Designing a nanobody against a Moraxella KWG protein

How can a binder grip a surface that is oily in one spot and charged in the next? The target, a Moraxella protein annotated as KWG Leptospira, offers a site of strands and loops where aromatic and aliphatic side chains lie among lysines and acids. A nanobody has to cover the nonpolar parts without leaving charged groups stranded. Every structure and outcome here is a computed prediction, and none comes from an experiment.

Target sequence, possibly one domain of the protein: MKKLLKPPVIAPALSSVSALACEKPQVTGYTSVDCLKDGLAKVKQNGKFGFIDNKGKVVIPVQYDNAWVFENGKALVQLNGEEFYIDETGKRLN

Starting nanobody: QVQLVESGGGLVQAGGSLRLSCAASGSISDFNLMGWYRQAPGKERELVAAISGRGIPDYADSVKGRFTISRDNAKNTVYLQMNSLKPEDTAVYYCNFKQRRFSGGSYEEYSYWGKGTPVTVSS

Folding the sequences together gives this model.
């Protein structure tokens, strides 16, 4: 009860850090390669982000200052201080 | 670590309104995304709405025009105003906070979830 009396400790919500579904393209030349989501993997090179497919083909060239992975066909990206959503071809949606 | 405190929800008649809120605290990075997911019985959890730290929103098609997400960055609190509610909106609504942080030698994406807030829309 005393350990459980510290209820303001929110249960760890790191379930998104999962080994179950993380599949990555086999590539070199990037400083990071994230898990495939909807057939695209977020990659980092020279401090910028882009997206490649499961075979390592560049789909969206490395260009963004920050990026989230795709979800439901959209990804939030940041470029030159501006944030916006792109589709899976890299077309800006807002 | 990020802690989420949810409030709002409950039982409402079709056509009615509810407002959900979720406050985030703890180690919050400059690049984050807050929002709401929902899960109805027997269905997969689905995105309802999200909003960036710069206030850029996104909505599921099923809620566009009826729900409005907003954010108070001074309080790191996200709000979901749900208008014109339908029985199909009945679900447990979960606050979600995502951020990128340096951990273990690289920047990693982290996702944190609230405990969930039941919403029931009766016909």
């Amino acid at each position: 009860m005393k350990k459980l009396l510290k209820p303001p400790v929110i249960a760890p919500a790191l379930s998104s850090v999962s080994a179950l579904a993380c599949e990555k393209p086999q590539v070199t030349g990037y400083t990071s390669v994230d898990c495939l989501k909807d057939g695209l993997a977020k990659v980092k090179q020279n401090g910028k982000f882009g997206f490649i497919d499961n075979k390592g083909k560049v789909v969206i060239p490395v260009q963004y200052d920050n990026a989230w992975v795709f979800e439901n066909g959209k990804a939030l990206v940041q470029l030159n201080g501006e944030e916006f959503y792109i589709d899976e071809t890299g077309k800006r949606l807002n | 670590q990020v802690q989420l405190v949810e409030s709002g929800g409950g039982l409402v008649q079709a056509g009615g309104s509810l407002r959900l809120s979720c406050a985030a605290s703890g180690s919050i990075s400059d690049f984050n995304l807050m929002g709401w997911y929902r899960q109805a019985p027997g269905k997969e959890r689905e995105l309802v709405a999200a909003i960036s730290g710069r206030g850029i929103p996104d909505y599921a098609d099923s809620v566009k025009g009826r729900f409005t997400i907003s954010r108070d960055n001074a309080k790191n609190t996200v709000y979901l105003q749900m208008n014109s509610l339908k029985p199909e909106d009945t679900a447990v609504y979960y606050c979600n906070f995502k951020q990128r942080r340096f951990s273990g030698g690289s920047y990693e994406e982290y996702s944190y979830w609230g405990k969930g807030t039941p919403v029931t829309v009766s016909s």

Residues are numbered sequentially along each chain, not by an antibody scheme. Each round makes its replacements in the parent, the best design so far, and is judged against it.

1. The binder's Leu33, in CDR1, rests against the target's Trp68. What would you anticipate from Leu33→Thr? A decline in predicted binding. The variant has no reliable placement on the target, so its contacts are unknown. Threonine is shorter and more polar than leucine, and probably covers the indole ring less well.

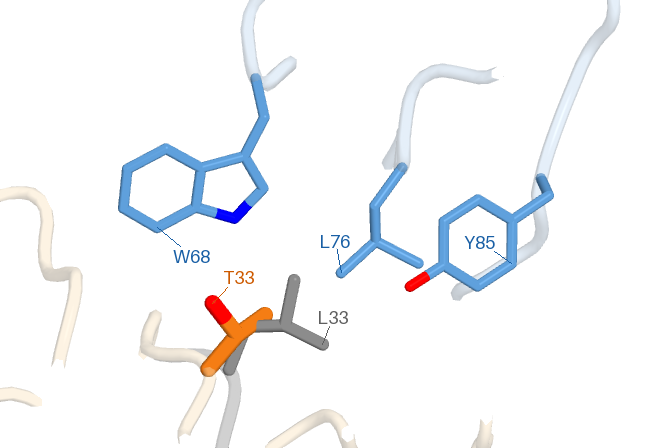
Leu33→Thr near the target's Trp68, Leu76 and Tyr85, with the old side chain gray, the new one orange and target residues blue. Only one of the repeated predictions is pictured each time, with dashes for its possible hydrogen bonds; only those that persist from model to model count as bonds in the text.

2. What is the likely effect of Tyr107→Ser, at a CDR3 residue that only grazes the target's Lys44? A predicted gain, and this variant becomes the parent. Serine grazes the same lysine, while the binder's Arg100 stops leaning on the target's Trp68. The contacts do not explain the gain, though the large ring was evidently dispensable.

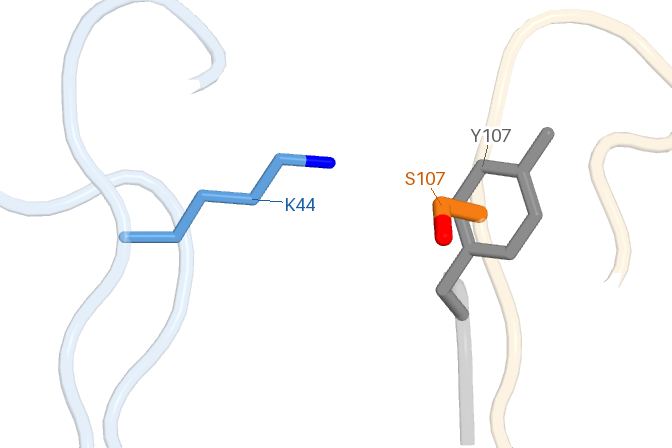
Tyr107→Ser beside the target's Lys44.

3. In CDR2, Ser52 lies against the target's Leu76 and hydrogen-bonds to Glu83, while Ile56 rests on the target's Tyr85. How would a binder carrying Ser52→Ala/Ile56→His fare? Far worse than the parent, by prediction, with no dependable bound structure. Alanine lacks the hydroxyl that meets Glu83, and histidine makes a nonpolar contact more polar. Either could be responsible.

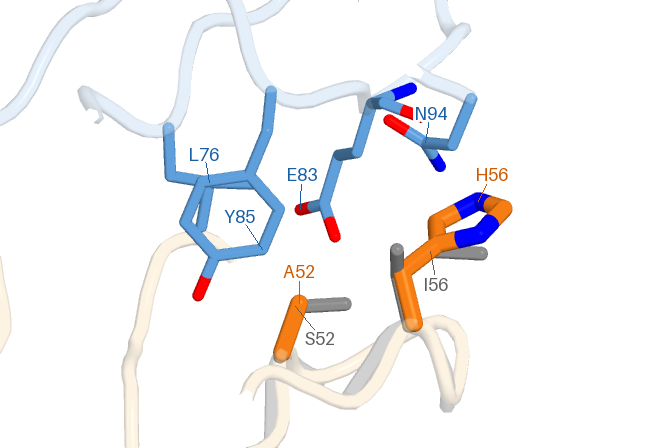
Ser52→Ala/Ile56→His laid onto the parent's pose, with the target's Leu76, Glu83 and Tyr85.

4. Would Asp30→Lys/Ser52→Arg make the binder better? Asp30, in CDR1, has no lasting hold on the target, whereas Ser52 meets Leu76 and Glu83. Probably not: predicted binding is far worse, and no convincing complex emerges. Arginine might seem a natural partner for Glu83, but it may be too long for a space that suits serine. The charge reversal at position 30 could also contribute.

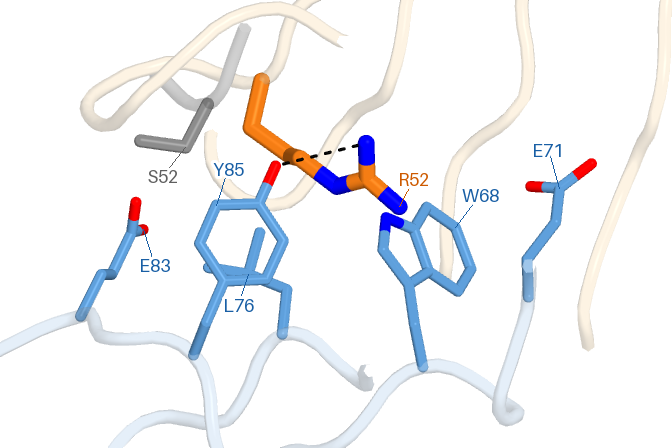
Ser52→Arg among the target's Trp68, Leu76 and Glu83.

5. Consider Lys98→Ala/Ser107→Ala in CDR3, where the lysine lies along the target's Trp68 and the serine brushes Lys44. Does it raise, lower or preserve binding? The prediction lowers it greatly and leaves the binder's position uncertain. Position 98 is the likelier cause, since alanine gives up both the chain that covers the ring and a positive charge near the target's Glu71.

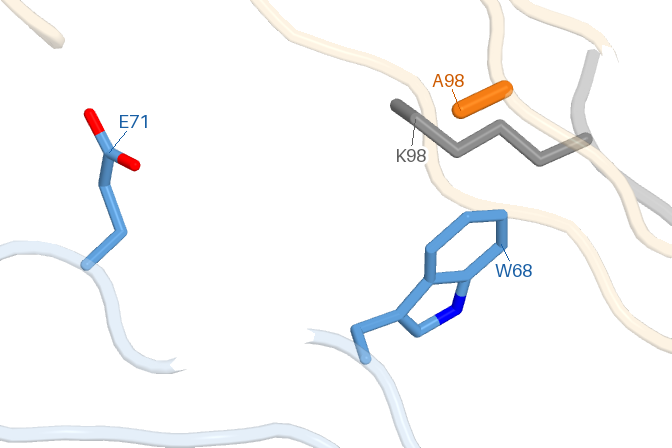
Lys98→Ala near the target's Trp68 and Glu71.

6. Arg100, in CDR3, touches the target's Phe49 and hydrogen-bonds to Asn66 and the Ala67 backbone, but sits near the like charge of Lys42. Ser107 skims Lys44. What would you anticipate from Arg100→Gln/Ser107→Ala? Essentially no predicted change, so the parent stays. Glutamine keeps the backbone bond and settles against Trp68, and alanine just reaches Phe49. Relief from repulsion may offset the lost contacts. Alanine being tolerated at 107 here also points to Lys98→Ala as the trouble in round 5.

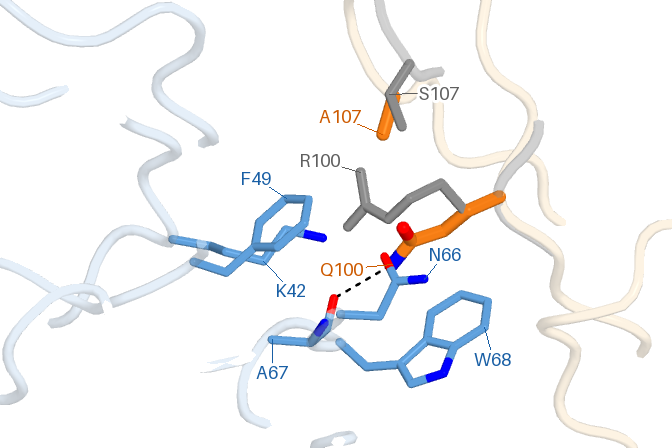
Arg100→Gln/Ser107→Ala with the target's Lys42, Phe49, Asn66, Ala67 and Trp68, the parent laid onto the new pose.

7. What is the likely effect of Arg100→Phe/Tyr110→Lys, replacing that hydrogen-bonding arginine and a CDR3 tyrosine with no regular target contact? A loss in predicted binding. Phenylalanine lies against the target's Asn66, Ala67 and Trp68, but its side chain cannot make arginine's hydrogen bonds, which may matter at this polar patch. Lys110 finds no steady partner, though it could affect the loop indirectly.

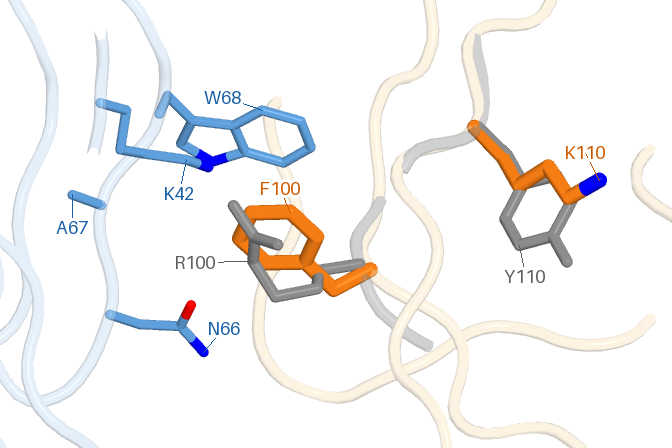
Arg100→Phe/Tyr110→Lys with the target's Asn66, Ala67 and Trp68, the parent laid onto the new pose.

8. Were the binder to carry Leu33→Phe, enlarging the residue that rests on the target's Trp68, how would it fare? Worse than the parent, the prediction says. Phenylalanine keeps Trp68 and also reaches Leu76, yet the extra contact brings no benefit. With threonine and phenylalanine both falling short, this position seems to favor leucine's particular size and shape.

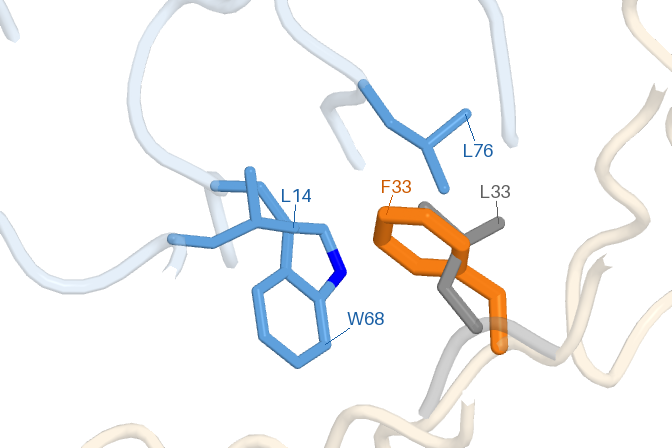
Leu33→Phe with the target's Trp68 and Leu76, the parent laid onto the new pose.

9. Glu109, in CDR3, touches the target's Trp68 and forms a salt bridge with Lys42, but lies close to the acidic Asp34. Would Glu109→Ser make the binder better? Probably not; predicted binding looks unchanged, and the parent is kept. Serine still touches Trp68, and the binder's Phe31 and Arg100 pick up contacts. The salt bridge and the repulsion vanish together, so they may have roughly cancelled.

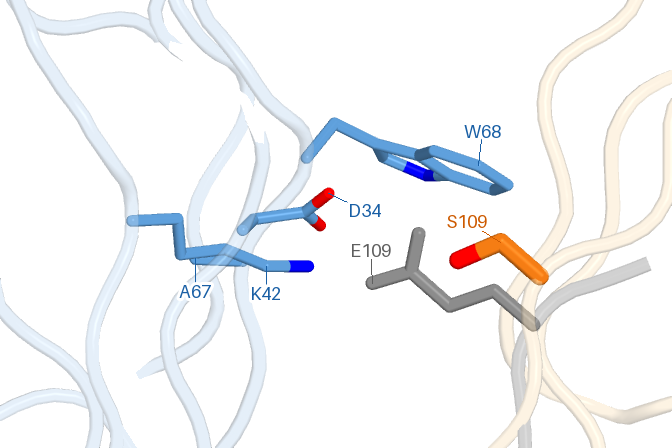
Glu109→Ser near the target's Asp34, Lys42 and Trp68.

10. Consider Ser52→Met/Ser107→Gln, at the serine that meets the target's Leu76 and Glu83 and the one that grazes Lys44. Which way does binding move? Sharply down in the prediction, with no trustworthy placement. Methionine could suit Leu76, but it adds bulk and cannot replace the hydroxyl. Every variant lacking Ser52 has done badly, which suggests a need for a small hydrogen-bond donor, although each carried a second replacement.

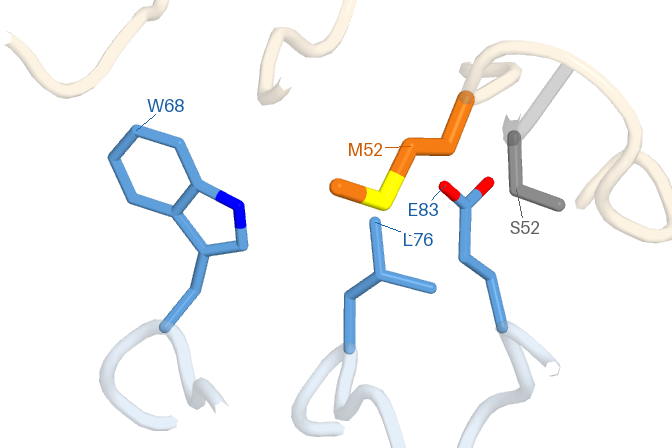
Ser52→Met near the target's Trp68, Leu76 and Glu83.

11. In CDR2, Ile56 rests on the target's Tyr85 and Tyr59 lightly touches Lys74. What would you anticipate from Ile56→Pro/Tyr59→Phe? A predicted decline. The binder shifts, Pro56 meets the target's Asn94 instead of Tyr85, and Phe59 has no consistent contact. Ser52 also leaves Leu76. Proline's constrained backbone may reshape the loop, but its effect cannot be separated from that of Phe59.

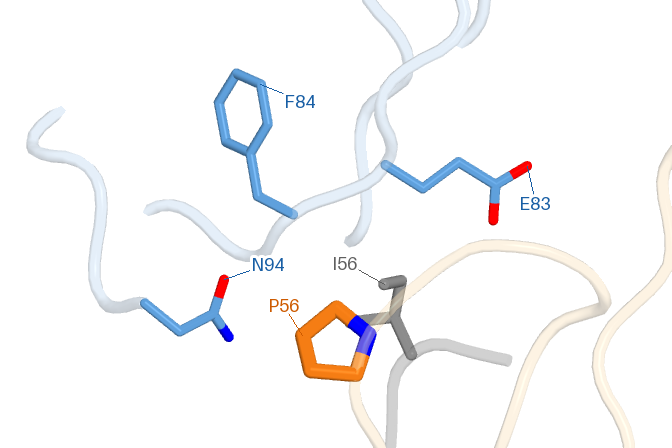
Ile56→Pro with the target's Glu83, Phe84 and Asn94, the parent laid onto the new pose.

12. What is the likely effect of Phe31→Trp/Ala50→Tyr? Phe31, in CDR1, covers the target's Asn66, Ala67, Trp68 and Gln78, while Ala50, in CDR2, just reaches Tyr85. The expected result is a loss in binding. Tryptophan extends to Leu76 and Glu83, but Tyr50 only brushes Glu71 and Tyr85, and the binder's Tyr37 no longer presses against Glu71. The added bulk may keep the surfaces from seating closely.

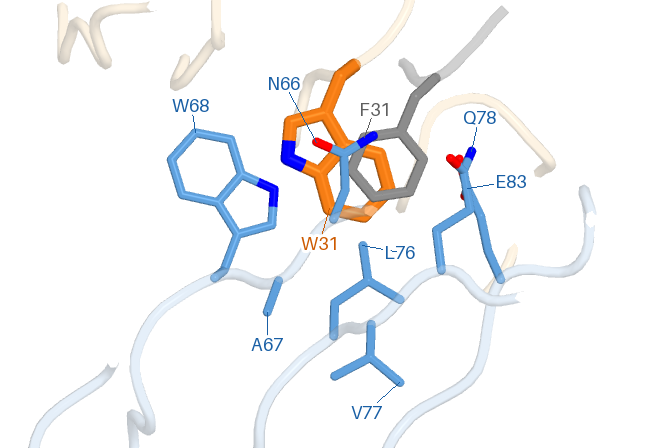
Phe31→Trp near the target's Asn66, Ala67, Trp68, Leu76, Gln78 and Glu83.

13. Gly53, in CDR2, skims the target's Glu83, and Lys98 lies along Trp68. How would a binder carrying Gly53→Phe/Lys98→Arg fare? Better in the prediction, and it becomes the parent. Arg98 keeps Trp68 and makes a salt bridge to Glu71, a pairing the lysine had in the starting design but not in the latest parent. The binder's Asn32 also joins Trp68, while Phe53 still only skims Glu83. Arginine's reach and flat charged end plausibly suit a ring beside an acid, but neither replacement is tested alone.

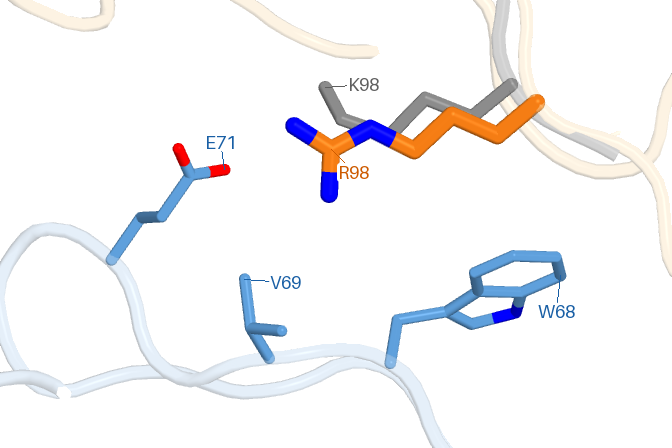
Lys98→Arg with the target's Trp68, Val69 and Glu71.

14. Would Asp30→Ser/Leu33→Thr make this parent better, given that Asp30 has no stable contact and Leu33 rests on the target's Trp68? Probably not; it is predicted to be far worse, and no reliable complex forms in the model. Thr33 already did harm alone in round 1, so poorer coverage of the tryptophan is the simplest reading.

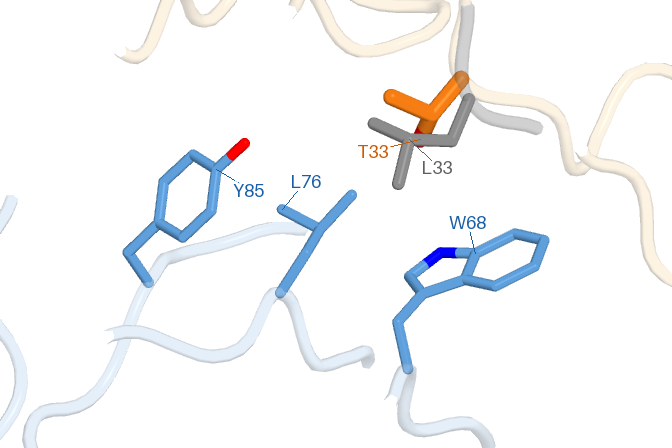
Leu33→Thr beside the target's Trp68, Leu76 and Tyr85.

15. Consider Asp58→Asn/Arg100→Glu. Asp58, in CDR2, touches the target's Tyr85 and pairs with Lys74, while Arg100 lies against Phe49, Asn66 and Trp68, hydrogen-bonding to Asn66 near Lys42. Does binding rise, fall or hold? It is predicted to fall. The binder shifts, and Asn58 trades the salt bridge for a hydrogen bond to the Glu71 backbone. Glu100 touches only Asn66 and forms no bridge to Lys42, so reversing the charge may sacrifice useful contacts for little return.

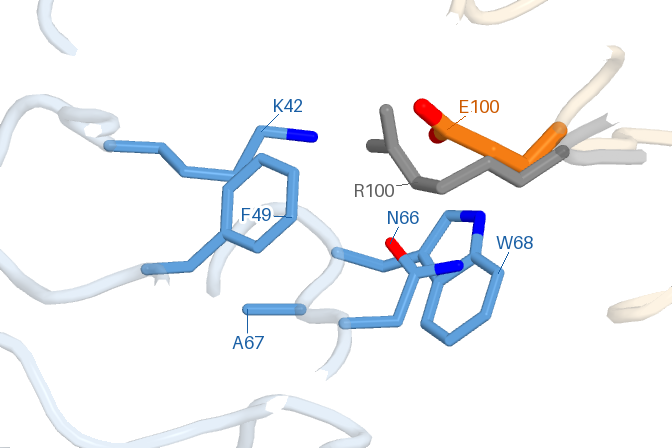
Arg100→Glu near the target's Lys42, Phe49, Asn66 and Trp68.

16. Leu33 and Glu109 both touch the target's Trp68, and the glutamate also sits between Lys42 and Asp34. What would you anticipate from Leu33→Thr/Glu109→Pro? A steep predicted decline, with the binder's placement unresolved. Serine was tolerated at 109 in an earlier parent, so losing the charge is an unlikely explanation. Thr33 is again suspect, and proline may also distort CDR3.

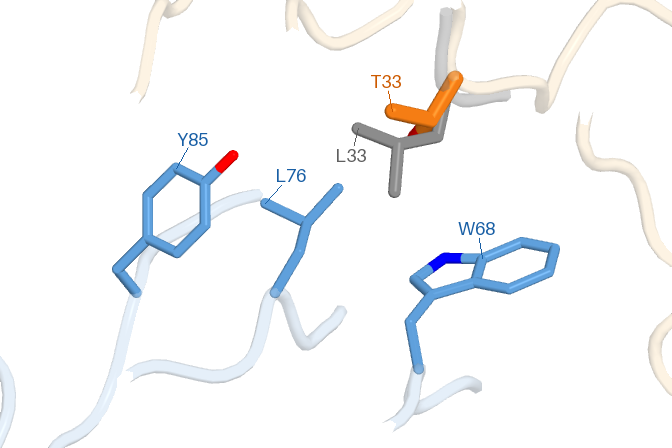
Leu33→Thr laid onto the parent's pose, with the target's Trp68, Leu76 and Tyr85.

17. What is the likely effect of Leu33→Thr/Arg54→Lys, changing the leucine on the target's Trp68 and a CDR2 arginine that lies against Glu83? A large predicted loss. Thr33 only grazes Trp68 and Leu76, and the binder's Asn32 leaves Trp68, although Phe31 moves onto it. Lys54 stays against Glu83, bonds to it through its own backbone, and hydrogen-bonds to the target's Gly81 backbone. Since the lysine looks well placed, threonine is the likelier cause.

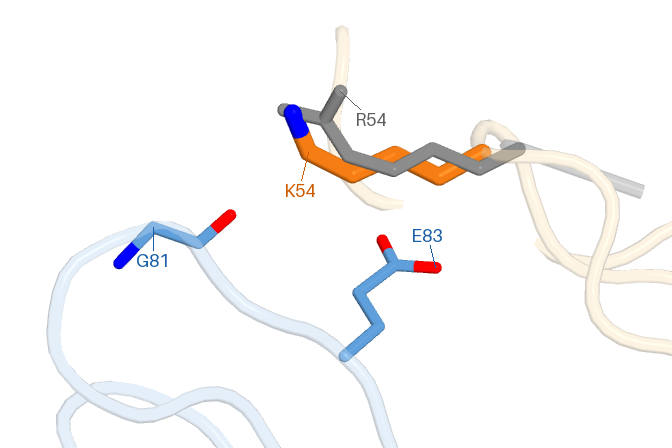
Arg54→Lys with the target's Gly81 and Glu83.

18. Were the binder to carry Arg54→Lys/Asp58→Ser, altering the arginine against the target's Glu83 and the aspartate on Lys74 and Tyr85, how would it fare? Better, by prediction, and it becomes the parent. Lys54 makes the same bonds as in round 17, which further implicates Thr33 there. Ser58 keeps Tyr85 but gives up Lys74, and the backbone of the binder's framework Leu47 gains a hydrogen bond to the target's Asn72. The new bonds may outweigh an exposed salt bridge, though the credit cannot be divided between the replacements.

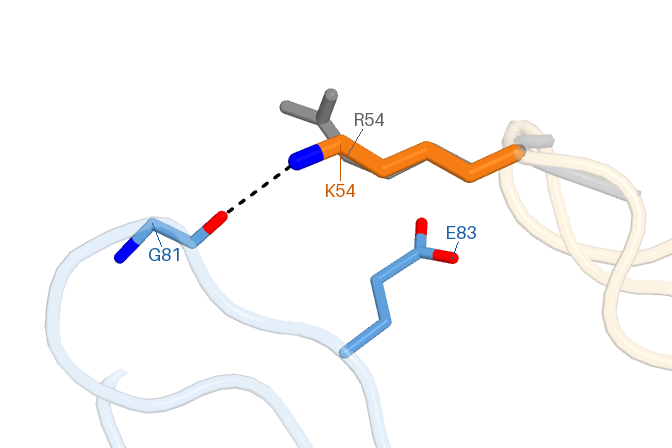
Arg54→Lys beside the target's Gly81 and Glu83.

19. Lys54 now bonds to the target's Gly81 and Glu83, and Ile56 lies against Glu83 and Tyr85. Would Lys54→Arg/Ile56→Ser make the binder better? Probably not; predicted binding is far worse. The binder shifts, Arg54 lacks the bond to Gly81, and Ser107 loses a hydrogen bond it had acquired to the target's Lys44. Ser56 still touches Tyr85 and adds a backbone bond to it, but leaves Glu83. Earlier parents tolerated Arg54, so losing isoleucine's nonpolar bulk is probably a major part of the cost.

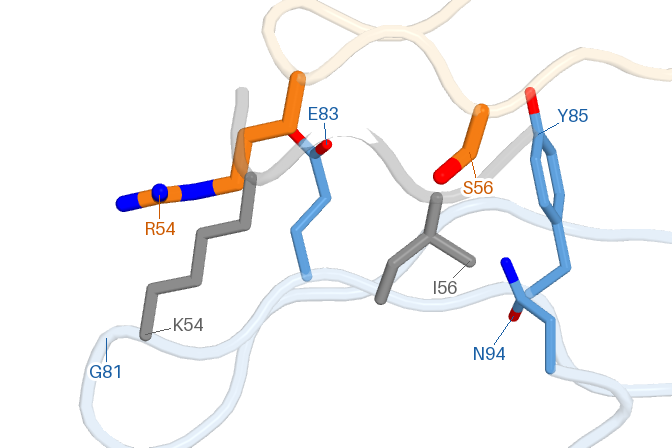
Lys54→Arg/Ile56→Ser with the target's Gly81, Glu83, Tyr85 and Asn94.

The best design overall comes from round 18 and carries Gly53→Phe/Arg54→Lys/Asp58→Ser/Lys98→Arg/Tyr107→Ser. It is predicted to bind far better than the starting nanobody, with moderate confidence in the modelled interface.

Final nanobody: QVQLVESGGGLVQAGGSLRLSCAASGSISDFNLMGWYRQAPGKERELVAAISFKGIPSYADSVKGRFTISRDNAKNTVYLQMNSLKPEDTAVYYCNFRQRRFSGGSSEEYSYWGKGTPVTVSS

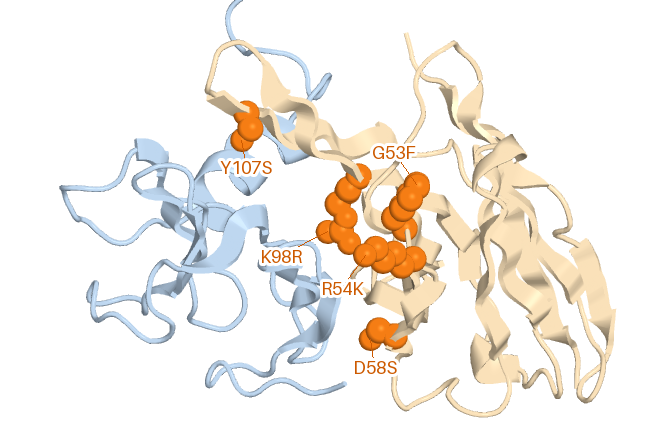
The final complex, with the target pale blue, the binder pale orange and the side chains that differ from the start shown as orange spheres.

So what does this target want from a binder? The predictions favor close coverage of its Trp68, with leucine at binder position 33 and a long, positive side chain at 98 that can also reach the target's Glu71. The binder's Asn32, Arg100 and Glu109 complete that surround, while its framework Tyr37 and Leu47 hold the target's Glu71 and Asn72.

Along the target's Leu76, Gly81, Glu83 and Tyr85, the predictions favor a small hydroxyl at binder position 52, nonpolar isoleucine at 56, and lysine at 54 together with serine at 58. CDR3 allows more freedom: a long hydrogen-bonding side chain suits 100, a small one suits 107, and 109 need not be charged.

The replacements to avoid, on these predictions, are threonine or phenylalanine at 33 and, less certainly because they came in pairs, alanine at 98, phenylalanine or glutamate at 100, the loss of Ser52 or Ile56, and larger rings at 31 and 50 together. Extra contacts and individual salt bridges are poor guides here, and a good fit around the target's Trp68 and Glu83 appears to matter more.